# Side-chain edits in a minibinder against a hemerythrin-like protein

An arginine in a loop near the N-terminus was the most distinctive residue of the site on the target, a hemerythrin-like domain-containing protein. Beside it lay a largely helical surface of methionines and other hydrophobic residues, bordered by further arginines. The binder was a helical miniprotein of 92 residues. All structures were computed, and every change in binding reflects a model's assessment of the predicted interface rather than a measurement.

Target sequence: MERKMMPVAPLMIEHRLIERMIKAISNELTHIETTGEINPGFVDMAVDFIRTYTDHCHHGKEEEILFRDLQDKPLSEDLRVTLNELIEEHRKGRQMVAELVAAKEEYIRGRRESVSRIVACMRYLVDFYPVHIEKEDQHFFLPCMRYFTQDEKDAMLQEEYDFDRNLVHDKYRTIVENVEGATAGKKA

Starting binder sequence: QEERREIKEMIREIAEKIERKEFDIPDIREQLRELIELMGAFIADEGDPSSLSEQLEILKEYFEELDNADEEEADDVLEELEAALLIIEVQI

The two are predicted to dock like this:
């Protein structure tokens, strides 16, 4: 049987896992509020998930495939505004994760004032992602599909698959090349 | 309206089980069968929007495929089913 999945459907599936991480972060905030203590290992795992799964993979496919292809479509005024909002929301999320990392590094150095910064960053992310995801799932993805032919949708879906397949390989190829370069430099 | 709410609740339950990998295939098939019956009744009552009728036929295909799937085939079918369910939840 040959069925053609909508290209936004894999993105919506990814939202489900992102929502689970956001719930985990919310639970950790409650724990921090109760104990006053930061678990830097938790923060590191959350940052890794958000930067790799949510941003590099998921937002990467949105920006480099879906949003790219929408730029030349005659979107309604409302969808154009939403597209621009989503792009800025991705940038804001990246900025807040960078702030969280910086605050966590200061916490490790013993700077006690960093606790409030960590809490503020985590709370921002917990409030931000559900609203962002709902905007995409409920108001943006499906209306945007009306601007594409079936052939364009099929091509987008294939490009998403190729993106996912290449991401891990490209990441670790780059790591190996960096290690090889460091070894070669030592011999020079 | 009450039918729509009931359908959305069934969709969420099935999709969450699939996403969490917390399921028994026969149980998913039975829930999907119930969902298919409810959607059929909903379409008959509210008219037949072409996208919902097409989605219903796709769900029936997944229902049959889950009966015949080996473990690897079942994983692929369940992912596609989850995708279809998420689309239907927004549309309905």
């Amino acid at each position: 049987m040959e069925r053609k999945m909508m290209p936004v459907a894999p993105l919506m599936i990814e939202h489900r896992l992102i929502e689970r991480m956001i719930k985990a972060i919310s639970n950790e905030l409650t724990h921090i509020e109760t104990t006053g203590e930061i678990n830097p290992g938790f923060v590191d795992m959350a940052v890794d998930f958000i930067r790799t799964y949510t941003d590099h993979c998921h937002h990467g496919k949105e920006e480099e495939i879906l949003f790219r292809d929408l730029q030349d479509k005659p979107l309604s005024e409302d969808l154009r505004v939403t597209l621009n909002e989503l792009i800025e929301e991705h940038r804001k999320g990246r900025q807040m994760v960078a702030e969280l990392v910086a605050a966590k590094e200061e916490y490790i150095r013993g700077r006690r004032e960093s606790v409030s910064r960590i809490v503020a960053c985590m709370r921002y992310l917990v409030d931000f992602y559900p609203v962002h995801i709902e905007k995409e799932d409920q108001h943006f993805f499906l209306p945007c599909m009306r601007y594409f032919t079936q052939d364009e949708k099929d091509a987008m879906l294939q490009e998403e698959y190729d993106f996912d397949r290449n991401l891990v390989h490209d990441k670790y190829r780059t790591i190996v090349e960096n290690v090889e370069g460091a070894t070669a430099g030592k011999k020079a | 309206q009450e039918e729509r709410r009931e359908i959305k609740e069934m969709i969420r339950e099935i999709a969450e089980k699939i996403e969490r990998k917390e399921f028994d295939i026969p149980d998913i098939r039975e829930q999907l069968r119930e969902l298919i019956e409810l959607m059929g009744a909903f379409i008959a009552d509210e008219g037949d929007p072409s996208s919902l009728s097409e989605q219903l036929e796709i769900l029936k295909e997944y229902f049959e495929e889950l009966d015949n799937a080996d473990e690897e085939e079942a994983d692929d079918v369940l992912e596609e089913l989850e995708a279809a369910l998420l689309i239907i939840e927004v549309q309905i």

In the starting model, target Arg3 formed salt bridges with binder Glu61 and Glu65 of helix 3 and Glu80 of helix 4. Binder helix 4 also ran across a hydrophobic patch comprising target Met5, Ala9, Met12, Ile13 and Leu142, while helix 1 reached target Arg20. Each step altered the best design available at that point, termed the reference, and was compared with it. All edits were made in the binder.

## Helix 3 and the target's arginines

In step 1, p.Tyr62Leu rendered the binder more potent at binding the target, as predicted by the model. Tyr62, in helix 3, had both hydrogen-bonded to target Arg3 and rested against it, whereas leucine retained only the nonpolar contact. Elsewhere, binder Glu80 lost contact with target Met5, and binder Ile87 with target Met12. These losses did not explain the gain, although a smaller aliphatic side chain may have fitted better beside the arginine, whose charge was already met by glutamates. The edit was carried forward into the reference.

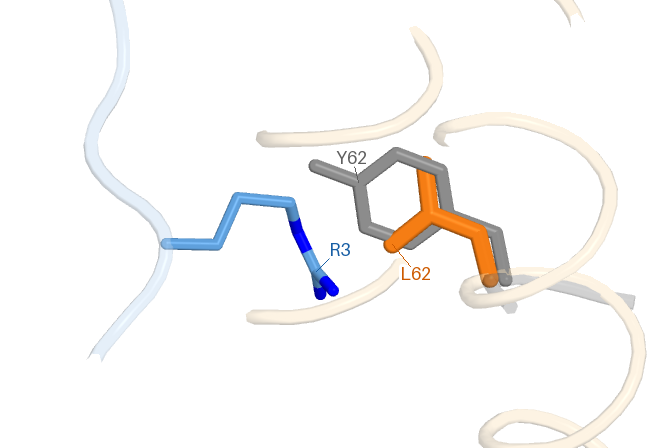
The p.Tyr62Leu edit beside target Arg3, with the old side chain in gray, the new one in orange and target residues in blue. Dashes in these pictures mark polar contacts in a single prediction; the text follows the consensus of the predictions, so the two can differ.

In step 2, following p.Glu80Gln, predicted affinity for the target was essentially maintained relative to the reference. The salt bridge from this helix 4 position to target Arg3 became a hydrogen bond. Glutamine has nearly the shape of glutamate and can still accept a hydrogen bond from a guanidinium group, which may have sufficed with other acids nearby. The reference kept Glu80.

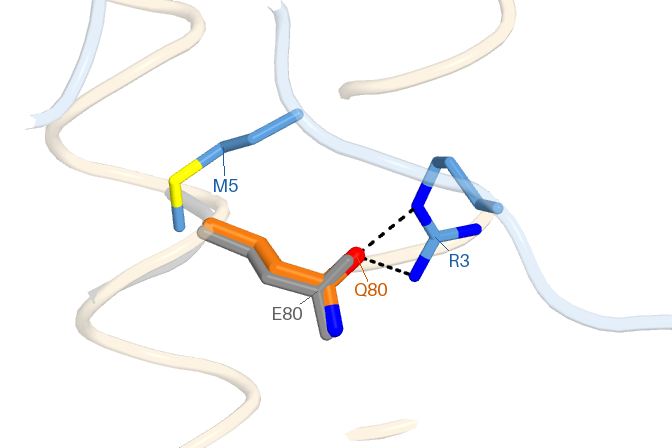
The p.Glu80Gln edit, shown with target Arg3 and Met5.

In step 3, with p.Glu19Gln+p.Glu65Leu, modelled binding weakened. Glu19, in helix 1, had lain against target Arg20 and formed a salt bridge with it; Gln19 contacted target Arg16 instead. Glu65 had been paired with target Arg3, which Leu65 only grazed. The loss of charge pairing at both arginines was a plausible cause, but the share of each edit could not be separated. Neither was retained.

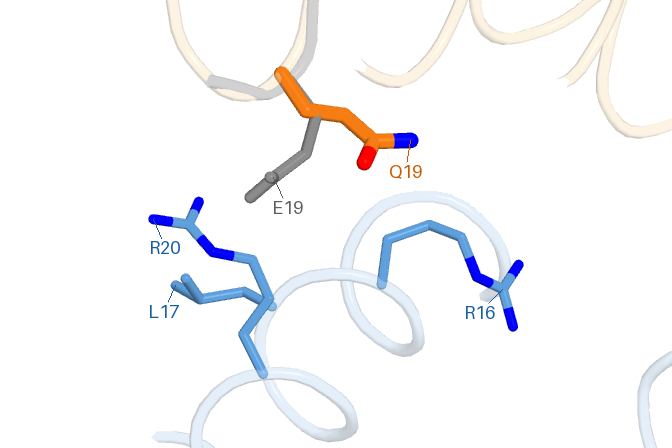
The p.Glu19Gln edit, shown with target Arg16, Leu17 and Arg20.

For step 4, the model suggested that p.Asn68Ala did not appreciably affect recognition of the target. Neither asparagine nor alanine at this helix 3 position made a persistent contact with the target. Alanine generally favors a helix more than asparagine does, but no benefit was apparent at the interface, and the reference was unchanged.

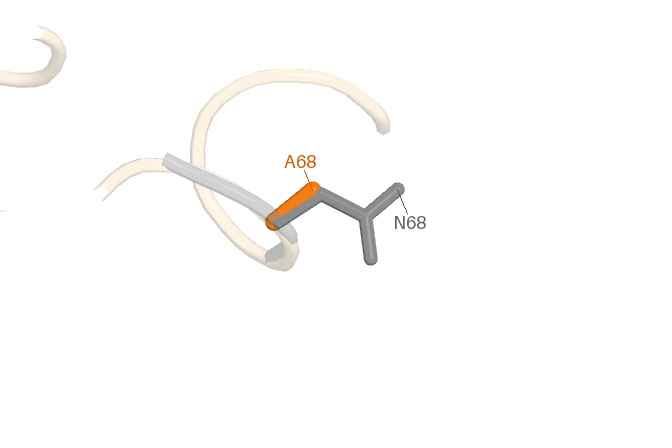
The p.Asn68Ala edit, with no target residue near enough to be drawn.

## Helix 4 and the hydrophobic patch

In step 5, p.Leu62Lys+p.Ala83Phe rendered the binder far less potent in the predictions. Leu62 had rested against target Arg3 and Ala83 against target Met5, but the variant could not be placed reliably on the target, so no new contacts could be assigned. Lysine may have been repelled by the arginine, and phenylalanine may have been too large for the space occupied by a methyl group. Either or both could have been responsible, and the pair was discarded.

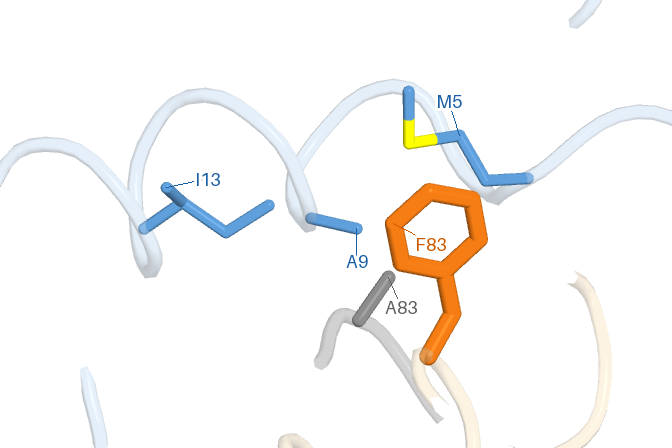
The p.Ala83Phe edit, shown with target Met5, Ala9 and Ile13.

In step 6, after p.Arg20Lys+p.Ile87Thr, computed affinity decreased sharply relative to the reference. The binder's Arg20 had lain against the target's Arg20 despite their like charges; lysine kept the charge but made only marginal contact. In helix 4, Thr87 reached the same target residues as Ile87 had, Met6 and Leu142. Threonine is branched like isoleucine but is smaller and carries a hydroxyl group, so it may have covered these hydrophobic partners less well. The effects of the two edits were not resolved, and neither was kept.

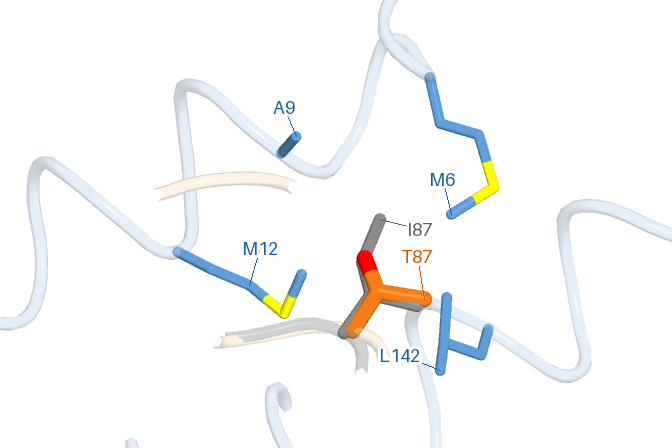
The p.Ile87Thr edit, shown with target Met6, Ala9, Met12 and Leu142.

In step 7, with p.Ile87Met, predicted binding weakened greatly. Methionine kept the contact with target Met6 and extended to Val8, Ala9 and Met12, but left Leu142. Binder Gln91 came to lie against target Leu142, and binder Val90 lost its contact with target Gln138. Because this edit was made alone, it showed that hydrophobicity and a wider reach were not sufficient at position 87. The long, flexible side chain possibly disturbed the seating of the end of helix 4, which the compact isoleucine had supported. Ile87 was retained.

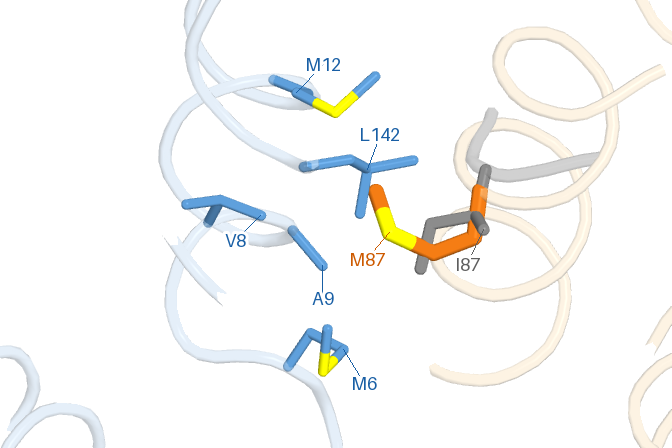
The p.Ile87Met edit, shown with target Met6, Val8, Ala9, Met12 and Leu142.

For step 8, the model suggested that p.Glu79Asn+p.Leu86Ile severely hindered recognition of the target. Glu79 had lain along target Met5, which the shorter asparagine scarcely reached. Ile86 kept the leucine's contacts with target Met12, Ile13 and Arg16 and added Ala9. Binder Ile87 also gained target Ala9 but lost Leu142, and binder Glu19 and Arg20 no longer rested against target Arg20. This pattern suggested a shift of the binder across the site, perhaps because isoleucine branches closer to the backbone, although reduced coverage of Met5 could also have contributed. Both edits were dropped.

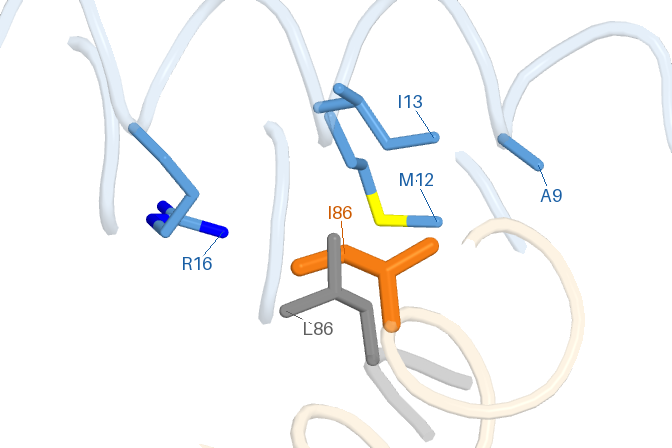
The p.Leu86Ile edit, shown with target Ala9, Met12, Ile13 and Arg16.

## The Arg3 loop and the helix 4 face

In step 9, p.Ile58Asn rendered the binder less potent, according to the model. Ile58, in helix 3, had made nonpolar contact with target Arg3, and asparagine replaced this with a hydrogen bond. Arginine has an aliphatic stem and a flat guanidinium face, both of which can lie against hydrophobic groups. Together with step 1, the result suggested that such cover was worth more on this side of Arg3 than an added hydrogen bond. The reference kept Ile58.

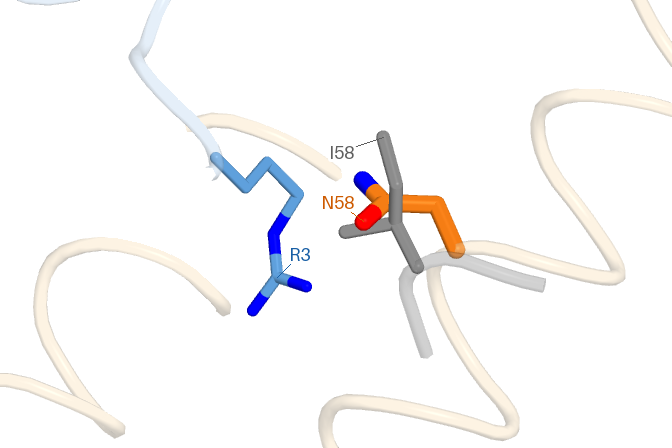
The p.Ile58Asn edit, shown with target Arg3.

In step 10, following p.Val77Ile, predicted affinity stayed close to that of the reference. Although position 77 belonged to helix 4, neither side chain contacted the target consistently. The extra carbon thus had no evident partner across the interface, and the edit was not adopted.

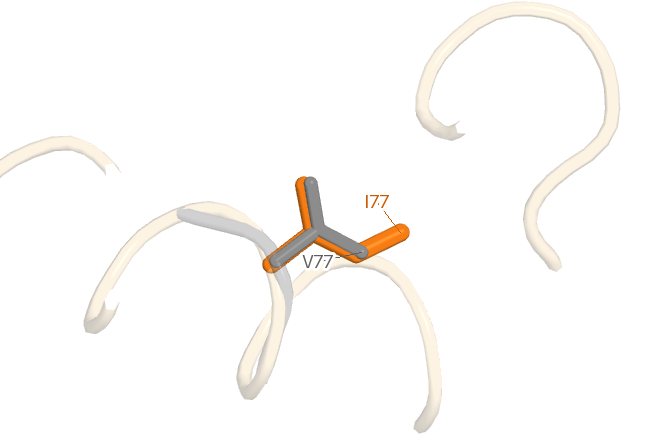
The p.Val77Ile edit, which had no target residue within drawing range.

In step 11, with p.Leu62Asp+p.Val90Lys, modelled binding weakened markedly. Although opposite in charge to target Arg3, Asp62 made no lasting contact with the target. Binder Ile58 also lost its contact with Arg3, and binder Glu61 its salt bridge. Val90 had rested against target Gln138 and Leu142; Lys90 left Leu142, lay against Asp137 and Gln138, and formed a salt bridge with target Glu134. That new charge pair apparently did not compensate for the contacts lost in both regions. Neither edit could be held solely responsible, and the reference was unchanged.

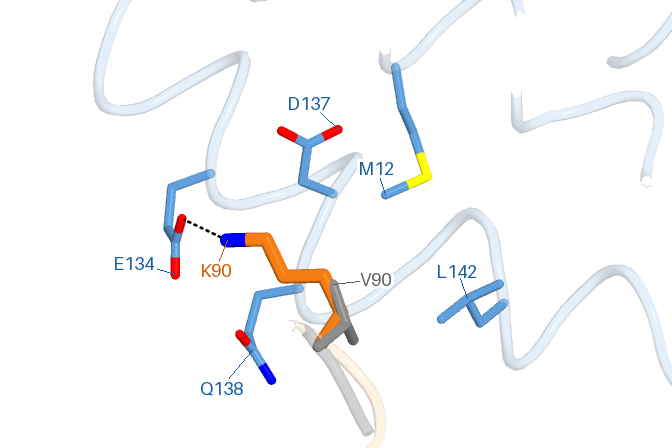
The p.Val90Lys edit, shown with target Met12, Glu134, Asp137, Gln138 and Leu142.

For step 12, the model suggested that p.Leu86Gln+p.Ile87Phe strongly hindered recognition of the target. In the reference, Leu86 covered target Met12, Ile13 and Arg16, and Ile87 covered Met6 and Leu142. The variant had no dependable predicted binding mode. A polar amide facing the patch and a bulky ring at a shape-sensitive position were both plausible liabilities, but neither was tested alone. The pair was rejected.

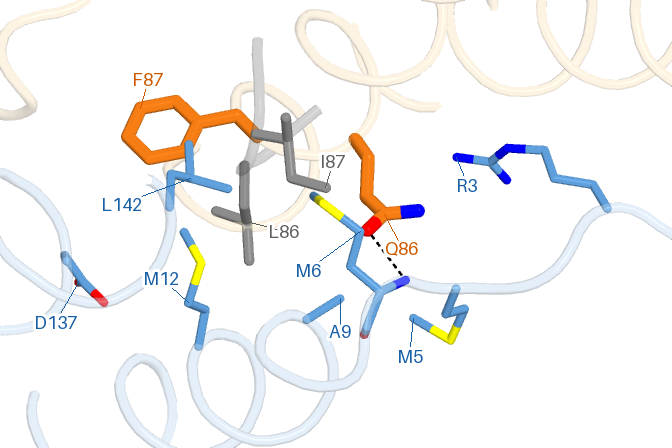
The p.Leu86Gln+p.Ile87Phe edits, shown with target residues including Met6, Ala9, Met12 and Leu142.

## The margins of the site

In step 13, p.Glu64Gln+p.Glu79Tyr rendered the binder more potent in the predictions. Position 64, in helix 3, made no stable target contact with either side chain. At position 79, glutamate had contacted target Met5, whereas tyrosine lay against both Met5 and Ile13. An aromatic ring offers a broad surface to such hydrophobic residues, making Tyr79 the likelier source of the gain, although no variant isolated it. Both edits were carried forward into the reference.

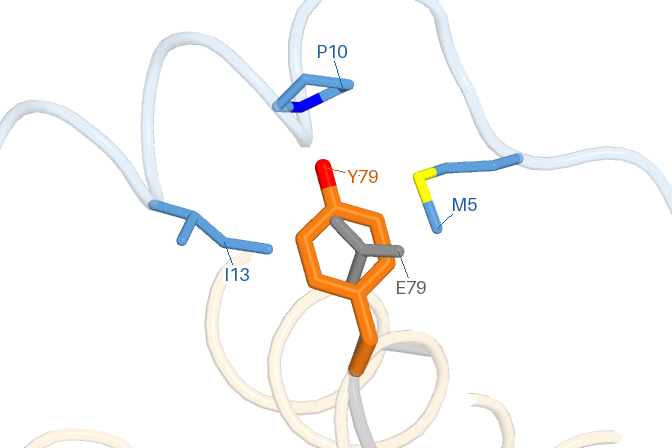
The p.Glu79Tyr edit, shown with target Met5, Pro10 and Ile13.

In step 14, after p.Ala74Val+p.Glu80Gln, computed affinity was broadly maintained relative to the updated reference. Position 74, in helix 4, had no consistent target contact as alanine or valine. Gln80 again exchanged the salt bridge to target Arg3 for a hydrogen bond, and here it also touched target Met5. The result agreed with step 2 in suggesting that the charge at position 80 was dispensable. Neither edit was adopted.

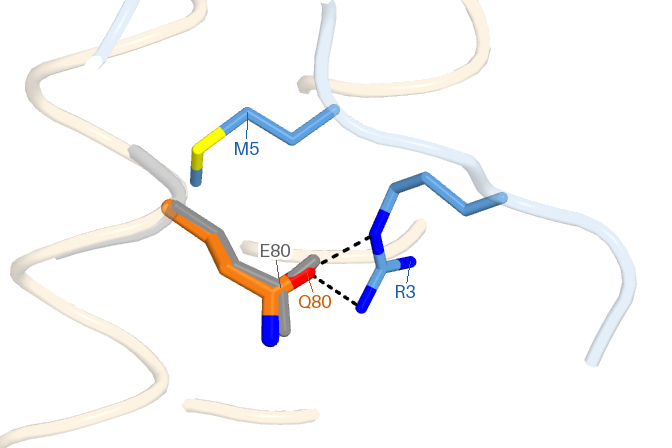
The p.Glu80Gln edit of step 14, shown with target Arg3 and Met5.

In step 15, with p.Glu19Gln+p.Val90Ser, predicted binding weakened. Gln19 preserved the glutamate's contact with target Arg16 but lost both the contact and the salt bridge with target Arg20. Ser90 hydrogen-bonded to the backbone of target Asp137 in place of the valine's contacts with Gln138 and Leu142, while binder Ile87 gained target Ala9. As in step 11, a new polar interaction at position 90 accompanied a poorer result. Both positions had been edited only in combination, so their individual importance remained an inference. The edits were not retained.

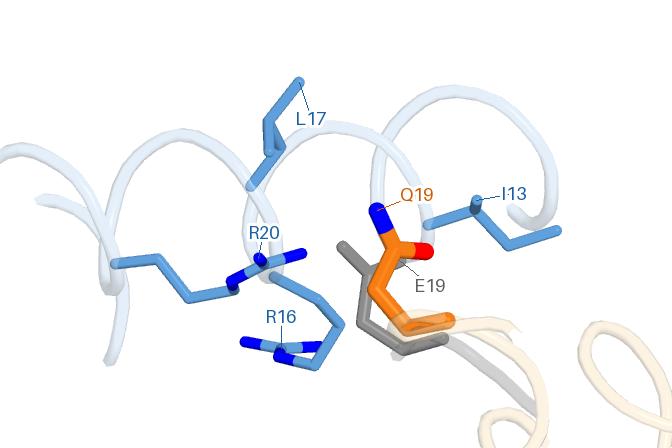
The p.Glu19Gln edit of step 15, shown with target Ile13, Arg16, Leu17 and Arg20.

## The interface as a whole

The best design was that of step 13, carrying p.Tyr62Leu+p.Glu64Gln+p.Glu79Tyr. It was predicted to bind far better than the starting design, and its interface was modelled with confidence.

Final binder sequence: QEERREIKEMIREIAEKIERKEFDIPDIREQLRELIELMGAFIADEGDPSSLSEQLEILKELFQELDNADEEEADDVLYELEAALLIIEVQI

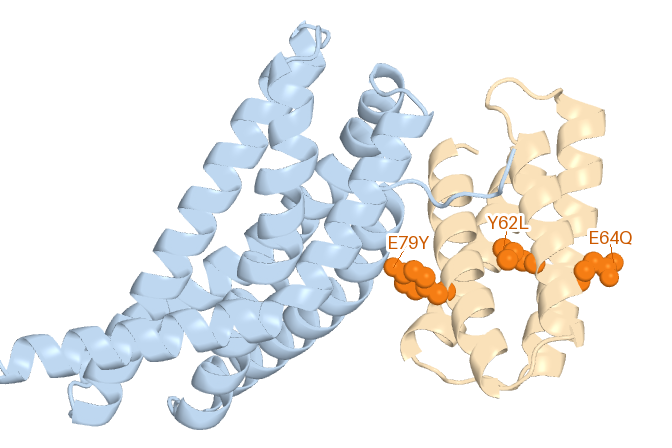
The final complex, with the target in pale blue, the binder in pale orange and the side chains that differ from the start as orange spheres.

Around target Arg3, the predictions favored aliphatic side chains at binder positions 58 and 62, alongside salt bridges from Glu61 and Glu65, whose separate contributions were not established. Position 80 accepted either glutamate or glutamine. At target Arg20, they favored retaining binder Glu19 and Arg20, on the evidence of combined edits only. Edits at positions 68, 74 and 77, away from the target, brought no evident benefit.

Along helix 4, the favored design had an aromatic residue at 79 over target Met5 and Ile13, a small alanine at 83 against Met5, leucine at 86 over Met12, Ile13 and Arg16, isoleucine at 87 against Met12 and Leu142, and valine at 90 against Gln138 and Leu142. The predictions disfavored asparagine at 58 and methionine at 87 directly. Less certainly, they argued against charge at 62, bulk at 83, and polar or differently shaped residues at 86, 87 and 90. Overall, they favored closely fitted nonpolar side chains, with acids at the target's arginines, and did not reward trading that fit for a new hydrogen bond or salt bridge.